User: A phenylalanine on a strand of my target, a bacterial CENP-V/GFA domain-containing protein, lies beneath a minibinder's third helix.

Target: MIKGSCCCKAVQFELANKPSFVGTCHCSRCRKVGARTIAFINKEDLGWIAGKDCVQVFEPIAPYIYARCFCKICGTSLGEILSTEDSFPIAANALDGDFGLTNQSHEFVGEKPSWYNICDDAPQNDGHPEKV

Starting binder: QSREERQLEYLEELSRRSRAVQAALRAGRVTDEGKEAYIALAQTASELGFLDGRELFRAMNIIRKLSS

The predicted pose of the binder on its target:
């Protein structure tokens, strides 16, 4: 079991299996949410331990359609953790401990702020051609 | 039609097709035509600049599942 939590520990969850992948998006929307690195998980692996009722939903504003979540007490980004999809991205920073994956890609690198340096060897892409 | 209205249409259709292909995958009924249709829609949305990073990763995740 891989444990996850918010900063204040009111929200606690676990994963039965490691994420299917971990990736980092440098686009302005992901930067402003404060959760640029996502872990893609399967819904069937997610288990709630405590504080599901502390998870606040940010309803999407058109043209976007997926809700993002955060802890209503401390603001920790949780990603799409309340999604009803079979799989969805959560904020990798909410995962506690080592789950055997490192960041596997960088997308929208052209939007990366100049004050941040990428230090891993993962592929760096602009997110327009060739990625789909 | 505004760019945002077009973007919303693409994201909604991509969402609908994502659910359909995943349901087909669970049932063992996904076809080559279904896979190719999803991939083509995702590629077009990407080329138009309608996918941000999370939408792009979501499409990539689905495509990986369809290709395994």
């Amino acid at each position: 079991m891989i444990k996850g939590s918010c900063c204040c520990k009111a929200v606690q969850f676990e994963l039965a299996n490691k994420p299917s992948f971990v990736g980092t998006c440098h686009c302005s929307r992901c930067r402003k949410v404060g959760a640029r690195t996502i872990a893609f998980i399967n819904k069937e692996d997610l288990g709630w331990i405590a504080g599901k009722d502390c998870v606040q939903v940010f309803e999407p504003i058109a043209p976007y359609i997926y809700a993002r979540c955060f802890c209503k007490i401390c603001g920790t980004s949780l990603g799409e953790i309340l999604s009803t999809e079979d799989s969805f991205p959560i904020a990798a920073n909410a995962l506690d401990g080592d789950f055997g994956l490192t960041n596997q890609s960088h997308e929208f690198v052209g939007e990366k702020p100049s004050w941040y340096n990428i230090c891993d060897d993962a592929p760096q892409n602009d997110g327009h051609p060739e990625k789909v | 039609q505004s760019r945002e209205e077009r973007q919303l249409e693409y994201l909604e259709e991509l969402s609908r097709r994502s659910r359909a292909v995943q349901a087909a995958l669970r049932a063992g009924r996904v076809t080559d035509e279904g896979k190719e249709a999803y991939i083509a829609l995702a590629q077009t949305a990407s080329e138009l600049g309608f996918l941000d990073g999370r939408e792009l990763f979501r499409a990539m995740n689905i495509i990986r599942k369809l290709s395994s």

Expert: That is target Phe21, which forms a hydrophobic patch with Ile38 and Phe40, while the binder's first helix follows nearby target loops. All structures and binding effects here are computed, not measured. Each variant mutates the parent sequence, meaning the best binder so far.

User: How does R26A/Q43W/L56W/F57L change binding? Binder Arg26 pairs with target Asp86, Gln43 grazes target Val132, Leu56 meets target Phe108, and Phe57 covers the patch.

Expert: It leaves predicted binding about as is. The Asp86 salt bridge goes, both tryptophans reach target Pro129, and Leu57 still covers the patch. Gains and losses may cancel.

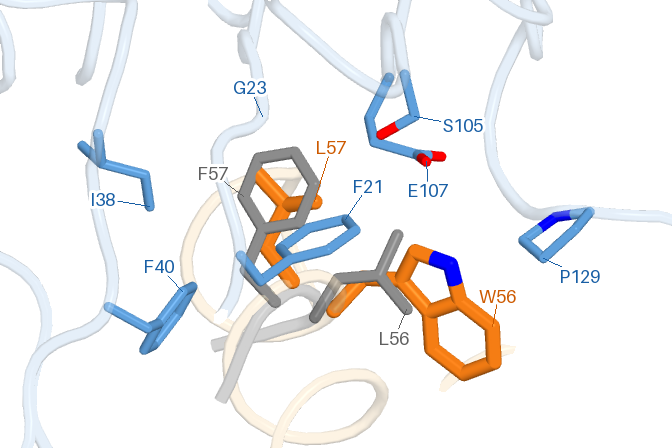
F57L and L56W near target Phe21, Phe40 and Pro129, with old side chains gray, new ones orange and target residues blue. Only one of the repeated predictions is pictured each time, with dashes for its possible hydrogen bonds; a bond that most other predictions lack is treated as absent in the text.

User: What does R19N/N61L do to the interaction? Binder Arg19 pairs with target Glu85, and Asn61 hydrogen-bonds to target Ser20 and Ser87.

Expert: Nothing notable; the modelled interaction holds. Those polar links disappear, but Leu61 rests against target Phe21 and Phe40, and hydrophobic packing may compensate.

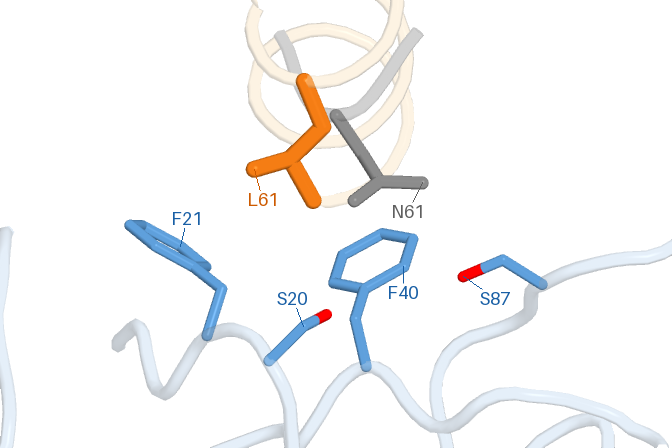
N61L beside target Ser20, Phe21, Phe40 and Ser87.

User: Which way does Q7L/R26Y/E55V/R64F shift affinity? The original residues meet target Pro63, Asp86, Tyr66 and Phe21, respectively.

Expert: Downward; predicted affinity drops sharply. No reliable bound arrangement emerges, so contacts cannot explain it.

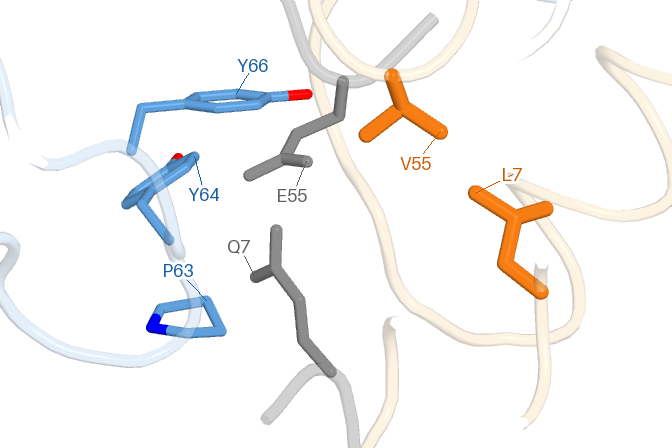
E55V and Q7L near target Pro63, Tyr64 and Tyr66.

User: How does L8I/R26Y/L51S/F57L change binding? Besides Arg26 and Phe57, it replaces binder Leu8, against target Pro63, and Leu51, which skims target Phe108.

Expert: It greatly erodes predicted binding, leaving the binder's placement uncertain. F57L is tolerated in an earlier combination, so the cause may lie elsewhere.

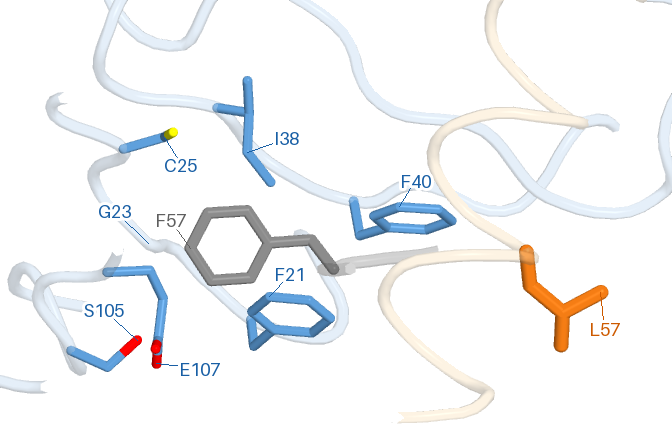
F57L overlaid on the parent's pose, near target Phe21, Ile38 and Phe40.

User: What does L51P/G53K/F57I/N61S do? Binder Leu51 and Gly53 brush target Phe108, while Phe57 and Asn61 sit on the patch.

Expert: It loosens the modelled interaction severely, with no dependable docking. Adding proline and removing glycine could strain the turn into helix 3, though neither mutation is isolated.

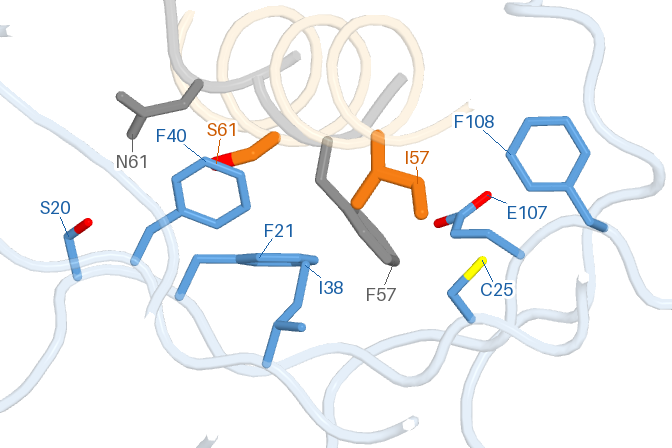
F57I and N61S near target Ser20, Phe21 and Phe40.

User: Where does S15H/S46M/D52F/F57W send affinity? Alongside Phe57, it changes binder Ser15, hydrogen-bonded to target Tyr66, Ser46, near target His128, and Asp52, paired with target Arg29.

Expert: Steeply downward in the prediction, and the binding geometry is unresolved. Losing the salt bridge or crowding the patch might contribute.

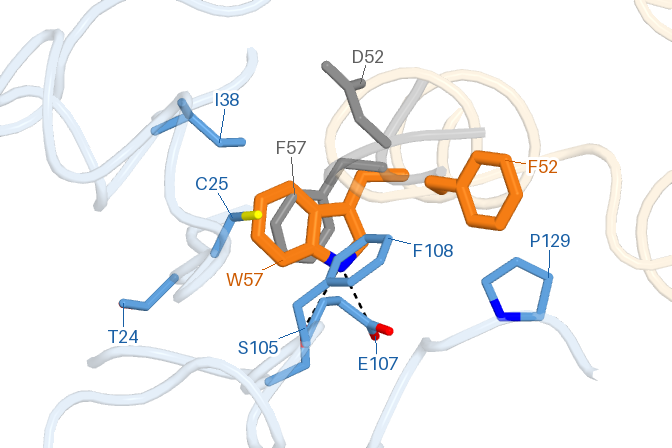
F57W and D52F near target Cys25, Ile38 and Phe108.

User: How does R26Y/L51W affect binding? Again, binder Arg26 pairs with target Asp86, and loop residue Leu51 skims target Phe108.

Expert: It erodes predicted binding heavily. Tyr26 lies against target Asp86, and Trp51 gains packing on target Phe108 and Pro129, but the salt bridges to target Glu85 and Asp86 vanish. Their loss may outweigh the added packing.

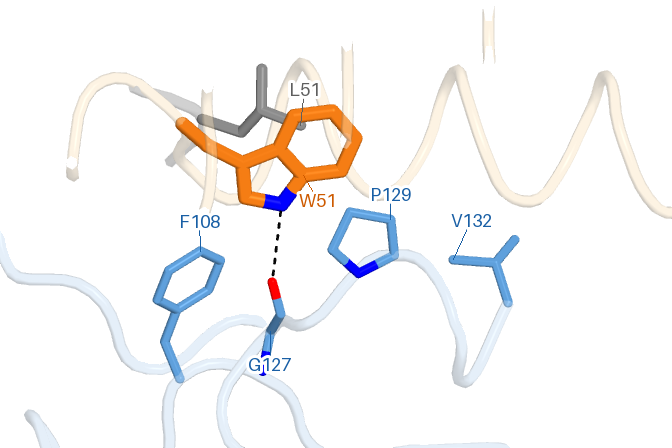
L51W near target Phe108, Gly127 and Pro129.

User: What does R58L/I63W do to the interaction? In helix 3, Arg58 touches target Phe40 and Tyr66 and pairs with target Glu80; binder Ile63 has no lasting contact.

Expert: It loosens the computed interaction. Leu58 keeps only target Phe40, while Trp63 reaches target Val132. Position 58 may need polar bonding as well as packing.

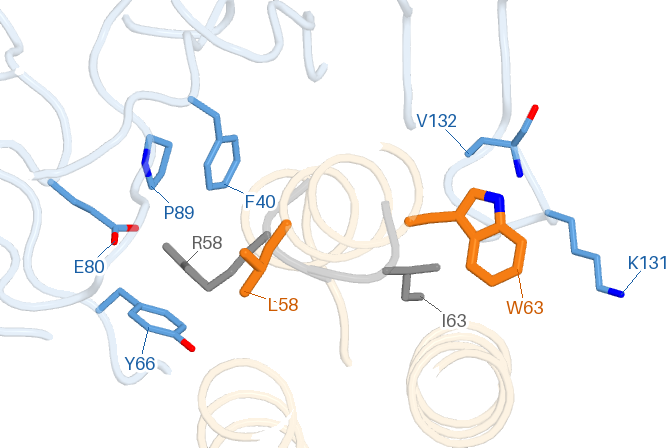
R58L and I63W near target Phe40, Glu80 and Val132.

User: Which way does F57T alone move affinity? Binder Phe57 spans the patch and target Gly23, Thr24, Cys25 and Glu107.

Expert: Downward; affinity is expected to drop. Thr57 retains only target Ile38, and is probably too short and polar to cover this surface.

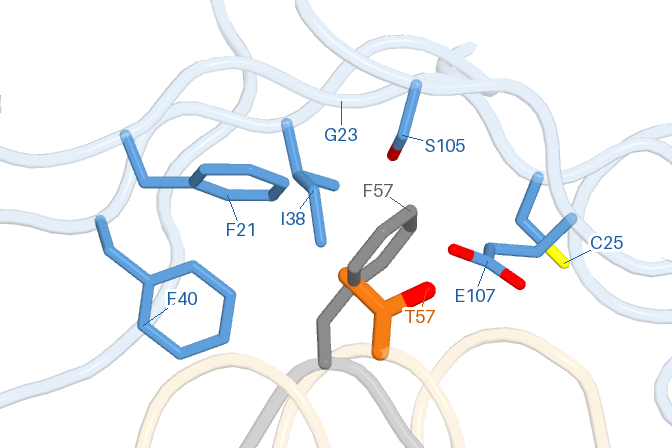
F57T against target Phe21, Ile38 and Phe40.

User: How does Q22Y change binding? Gln22, in helix 1, hardly reaches target Asp86 and Ser87.

Expert: It boosts predicted binding and joins the parent sequence. Tyr22 lies along target Glu85, Asp86 and Ser87, hydrogen-bonding to the serine's backbone. The ring probably fills space that glutamine leaves open.

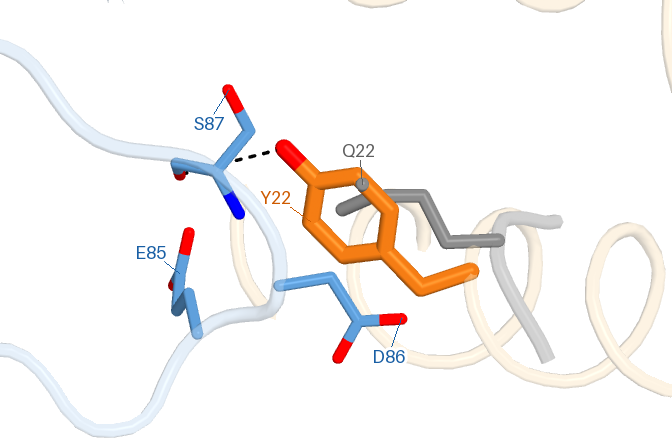
Q22Y beside target Glu85, Asp86 and Ser87.

User: What does Q7Y do? Gln7, early in the same helix, rests on target Pro63.

Expert: It loosens the modelled interaction drastically, and no trustworthy complex forms. The leucine-containing variant also fares badly, so glutamine may suit this spot, but contacts do not show why.

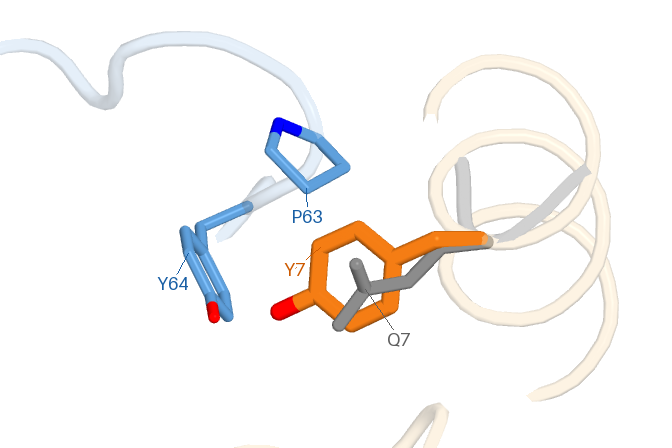
Q7Y overlaid on the parent's pose, near target Pro63 and Tyr64.

User: Where does E12F/S18N/Y22L/E47R take affinity? Binder Glu12 and Ser18 graze target Ile65 and Tyr66, respectively; Tyr22 bonds to target Ser87, and Glu47 meets target Pro129.

Expert: Far downward, by prediction, with no settled placement. Leucine cannot make the tyrosine's hydrogen bond, but any of these mutations could contribute.

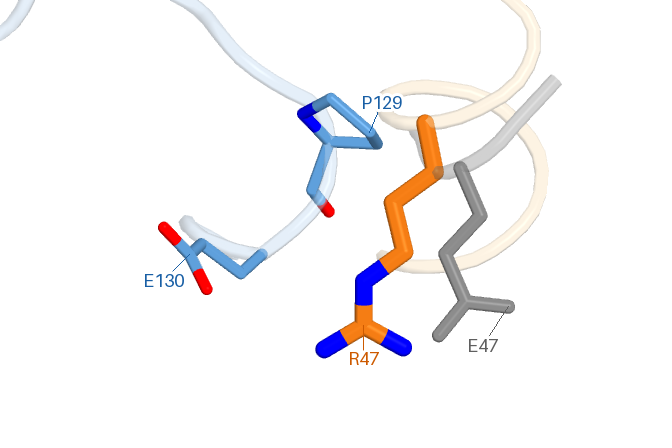
E47R overlaid on the parent's pose, near target Pro129 and Glu130.

User: How does E4I/S18H/R54Y/R58V change binding? Binder Glu4 skims target Pro63, Ser18 skims target Tyr66, and both arginines now pair with target Glu80.

Expert: It strongly erodes predicted binding, and the docking is uncertain. Removing both partners of that glutamate is a plausible cause.

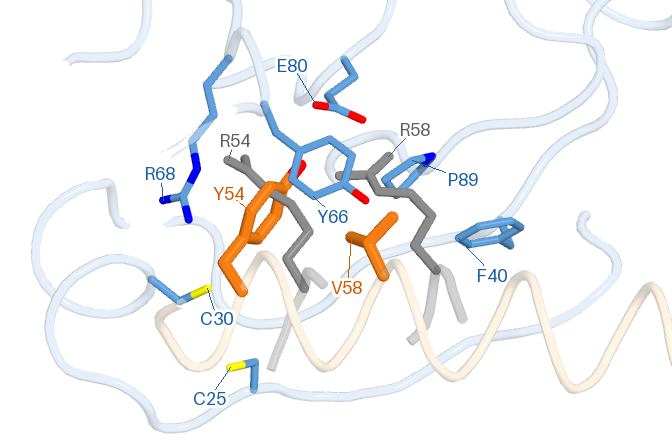
R54Y and R58V near target Phe40, Tyr66 and Glu80.

User: What does I63L do? Binder Ile63 now just brushes target Val132.

Expert: Little; the computed interaction holds, and the parent sequence stays. Leu63 makes no persistent contact, suggesting a peripheral position.

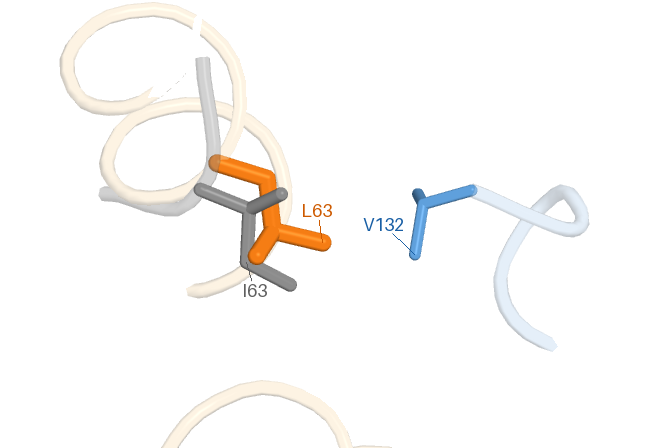
I63L near target Val132.

User: Which way does K35R/E47D/R54Y/N61D shift affinity? Binder Lys35 has no stable partner; the others contact target Pro129, Glu80 and Ser87, respectively.

Expert: Downward; predicted affinity falls a long way. Tyr54 packs broadly, including on target Ile38 and Pro89, but loses the salt bridge. Binder Asp47 leaves target Pro129, and Asp61 and Tyr22 lose hydrogen bonds to target Ser87. Extra packing apparently cannot cover these losses.

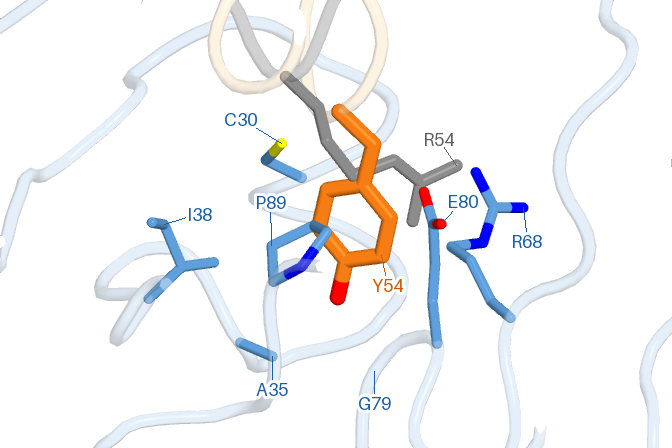
R54Y among target Ile38, Arg68, Glu80 and Pro89.

User: How does S46A/E55S/F57M/N61D change binding? In the parent sequence, these positions touch target Val132, Tyr66, the patch and Ser87, respectively.

Expert: It boosts predicted binding, and all four mutations carry forward. Met57 covers the patch, Asp61 hydrogen-bonds to target Ser20, Ala46 meets target His128, and Ser55 eases off target Tyr66. Flexible methionine may fit the patch well, but no single mutation can take the credit.

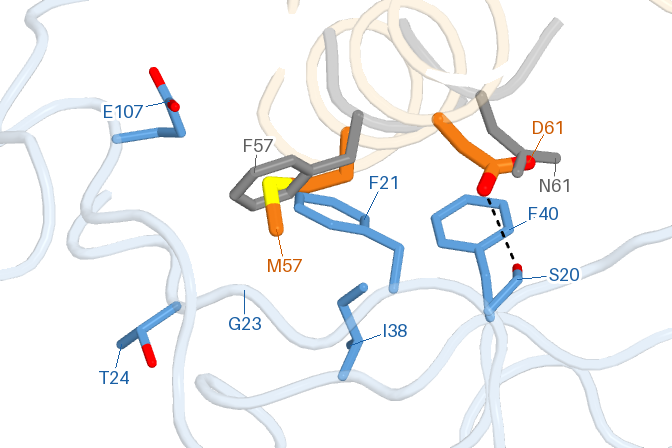
F57M and N61D near target Ser20, Phe21 and Phe40.

User: What does R58H/M60R do? Binder Arg58 now pairs with target Glu80 and Glu85, and Met60 touches target Phe21, Glu107 and Pro129.

Expert: It tightens the modelled interaction, and both enter the parent sequence. His58 keeps target Phe40 and hydrogen-bonds to target Ser87, which leucine's side chain cannot do. Arg60 forms a salt bridge with target Glu107. Either new polar link could explain the gain.

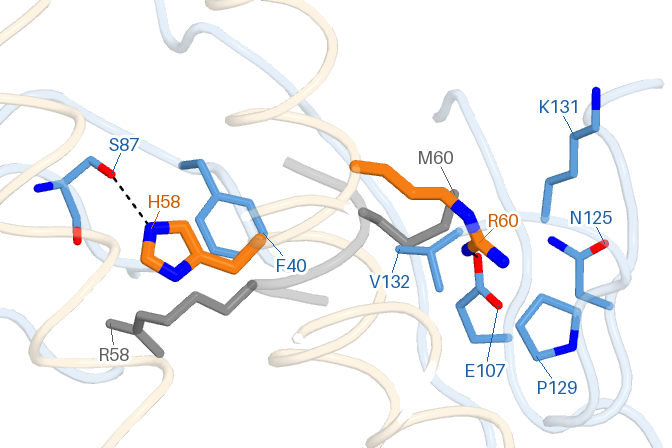
M60R and R58H near target Phe40, Ser87 and Glu107.

User: Where does Y22K move affinity? Binder Tyr22 currently lies against target Asp86 and hydrogen-bonds to target Ser87.

Expert: Downward; affinity is predicted to drop. Lys22 still bonds to target Ser87, but the packing there goes, as does one of binder His58's hydrogen bonds. As with glutamine, the missing ring seems to matter.

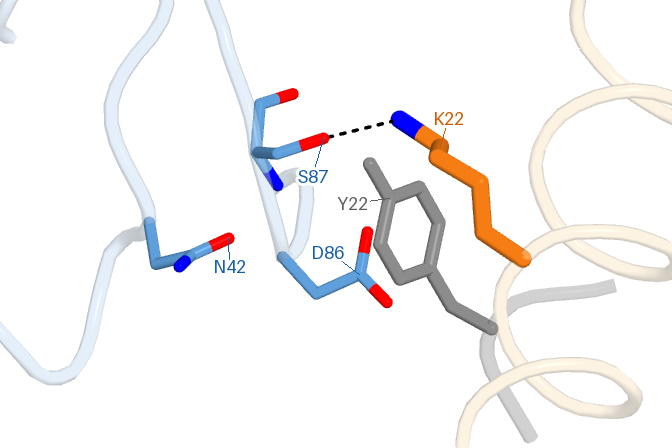
Y22K near target Asn42, Asp86 and Ser87.

User: Which design is best overall?

Expert: The one carrying Q22Y/S46A/E55S/F57M/R58H/M60R/N61D. It is predicted to bind far better than the start, with a confidently modelled interface.

Its sequence: QSREERQLEYLEELSRRSRAVYAALRAGRVTDEGKEAYIALAQTAAELGFLDGRSLMHARDIIRKLSS

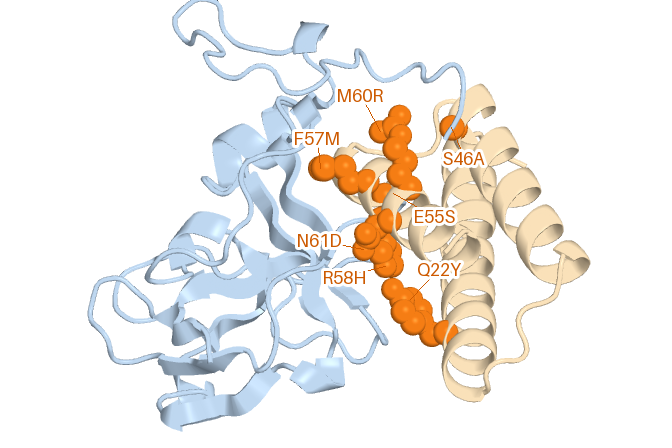
The final complex, with the target pale blue, the binder pale orange and mutated side chains as orange spheres.

User: What does this target want from a binder?

Expert: The predictions favor a hydrophobic center ringed by polar partners. Binder position 57 should cover target Phe21, Ile38 and Phe40, as methionine and phenylalanine do, and leucine does in one combination. Around it, they favor His58 bonding to target Ser87, Arg60 pairing with target Glu107 and Asp61 bonding to target Ser20, though these arrive in groups. The clearest single gain is Tyr22, whose ring and hydroxyl both engage the target's Ser87 loop.

They also favor keeping binder Gln7 against target Pro63 and, less certainly, the salt bridges from binder Asp52 and Arg54 to target Arg29 and Glu80. They disfavor threonine at binder position 57, lysine at 22 and tyrosine at 7. Variants placing aromatics at 26, 52 or 54 all fare much worse, although always alongside other mutations, so added packing is a doubtful trade for a charge pair.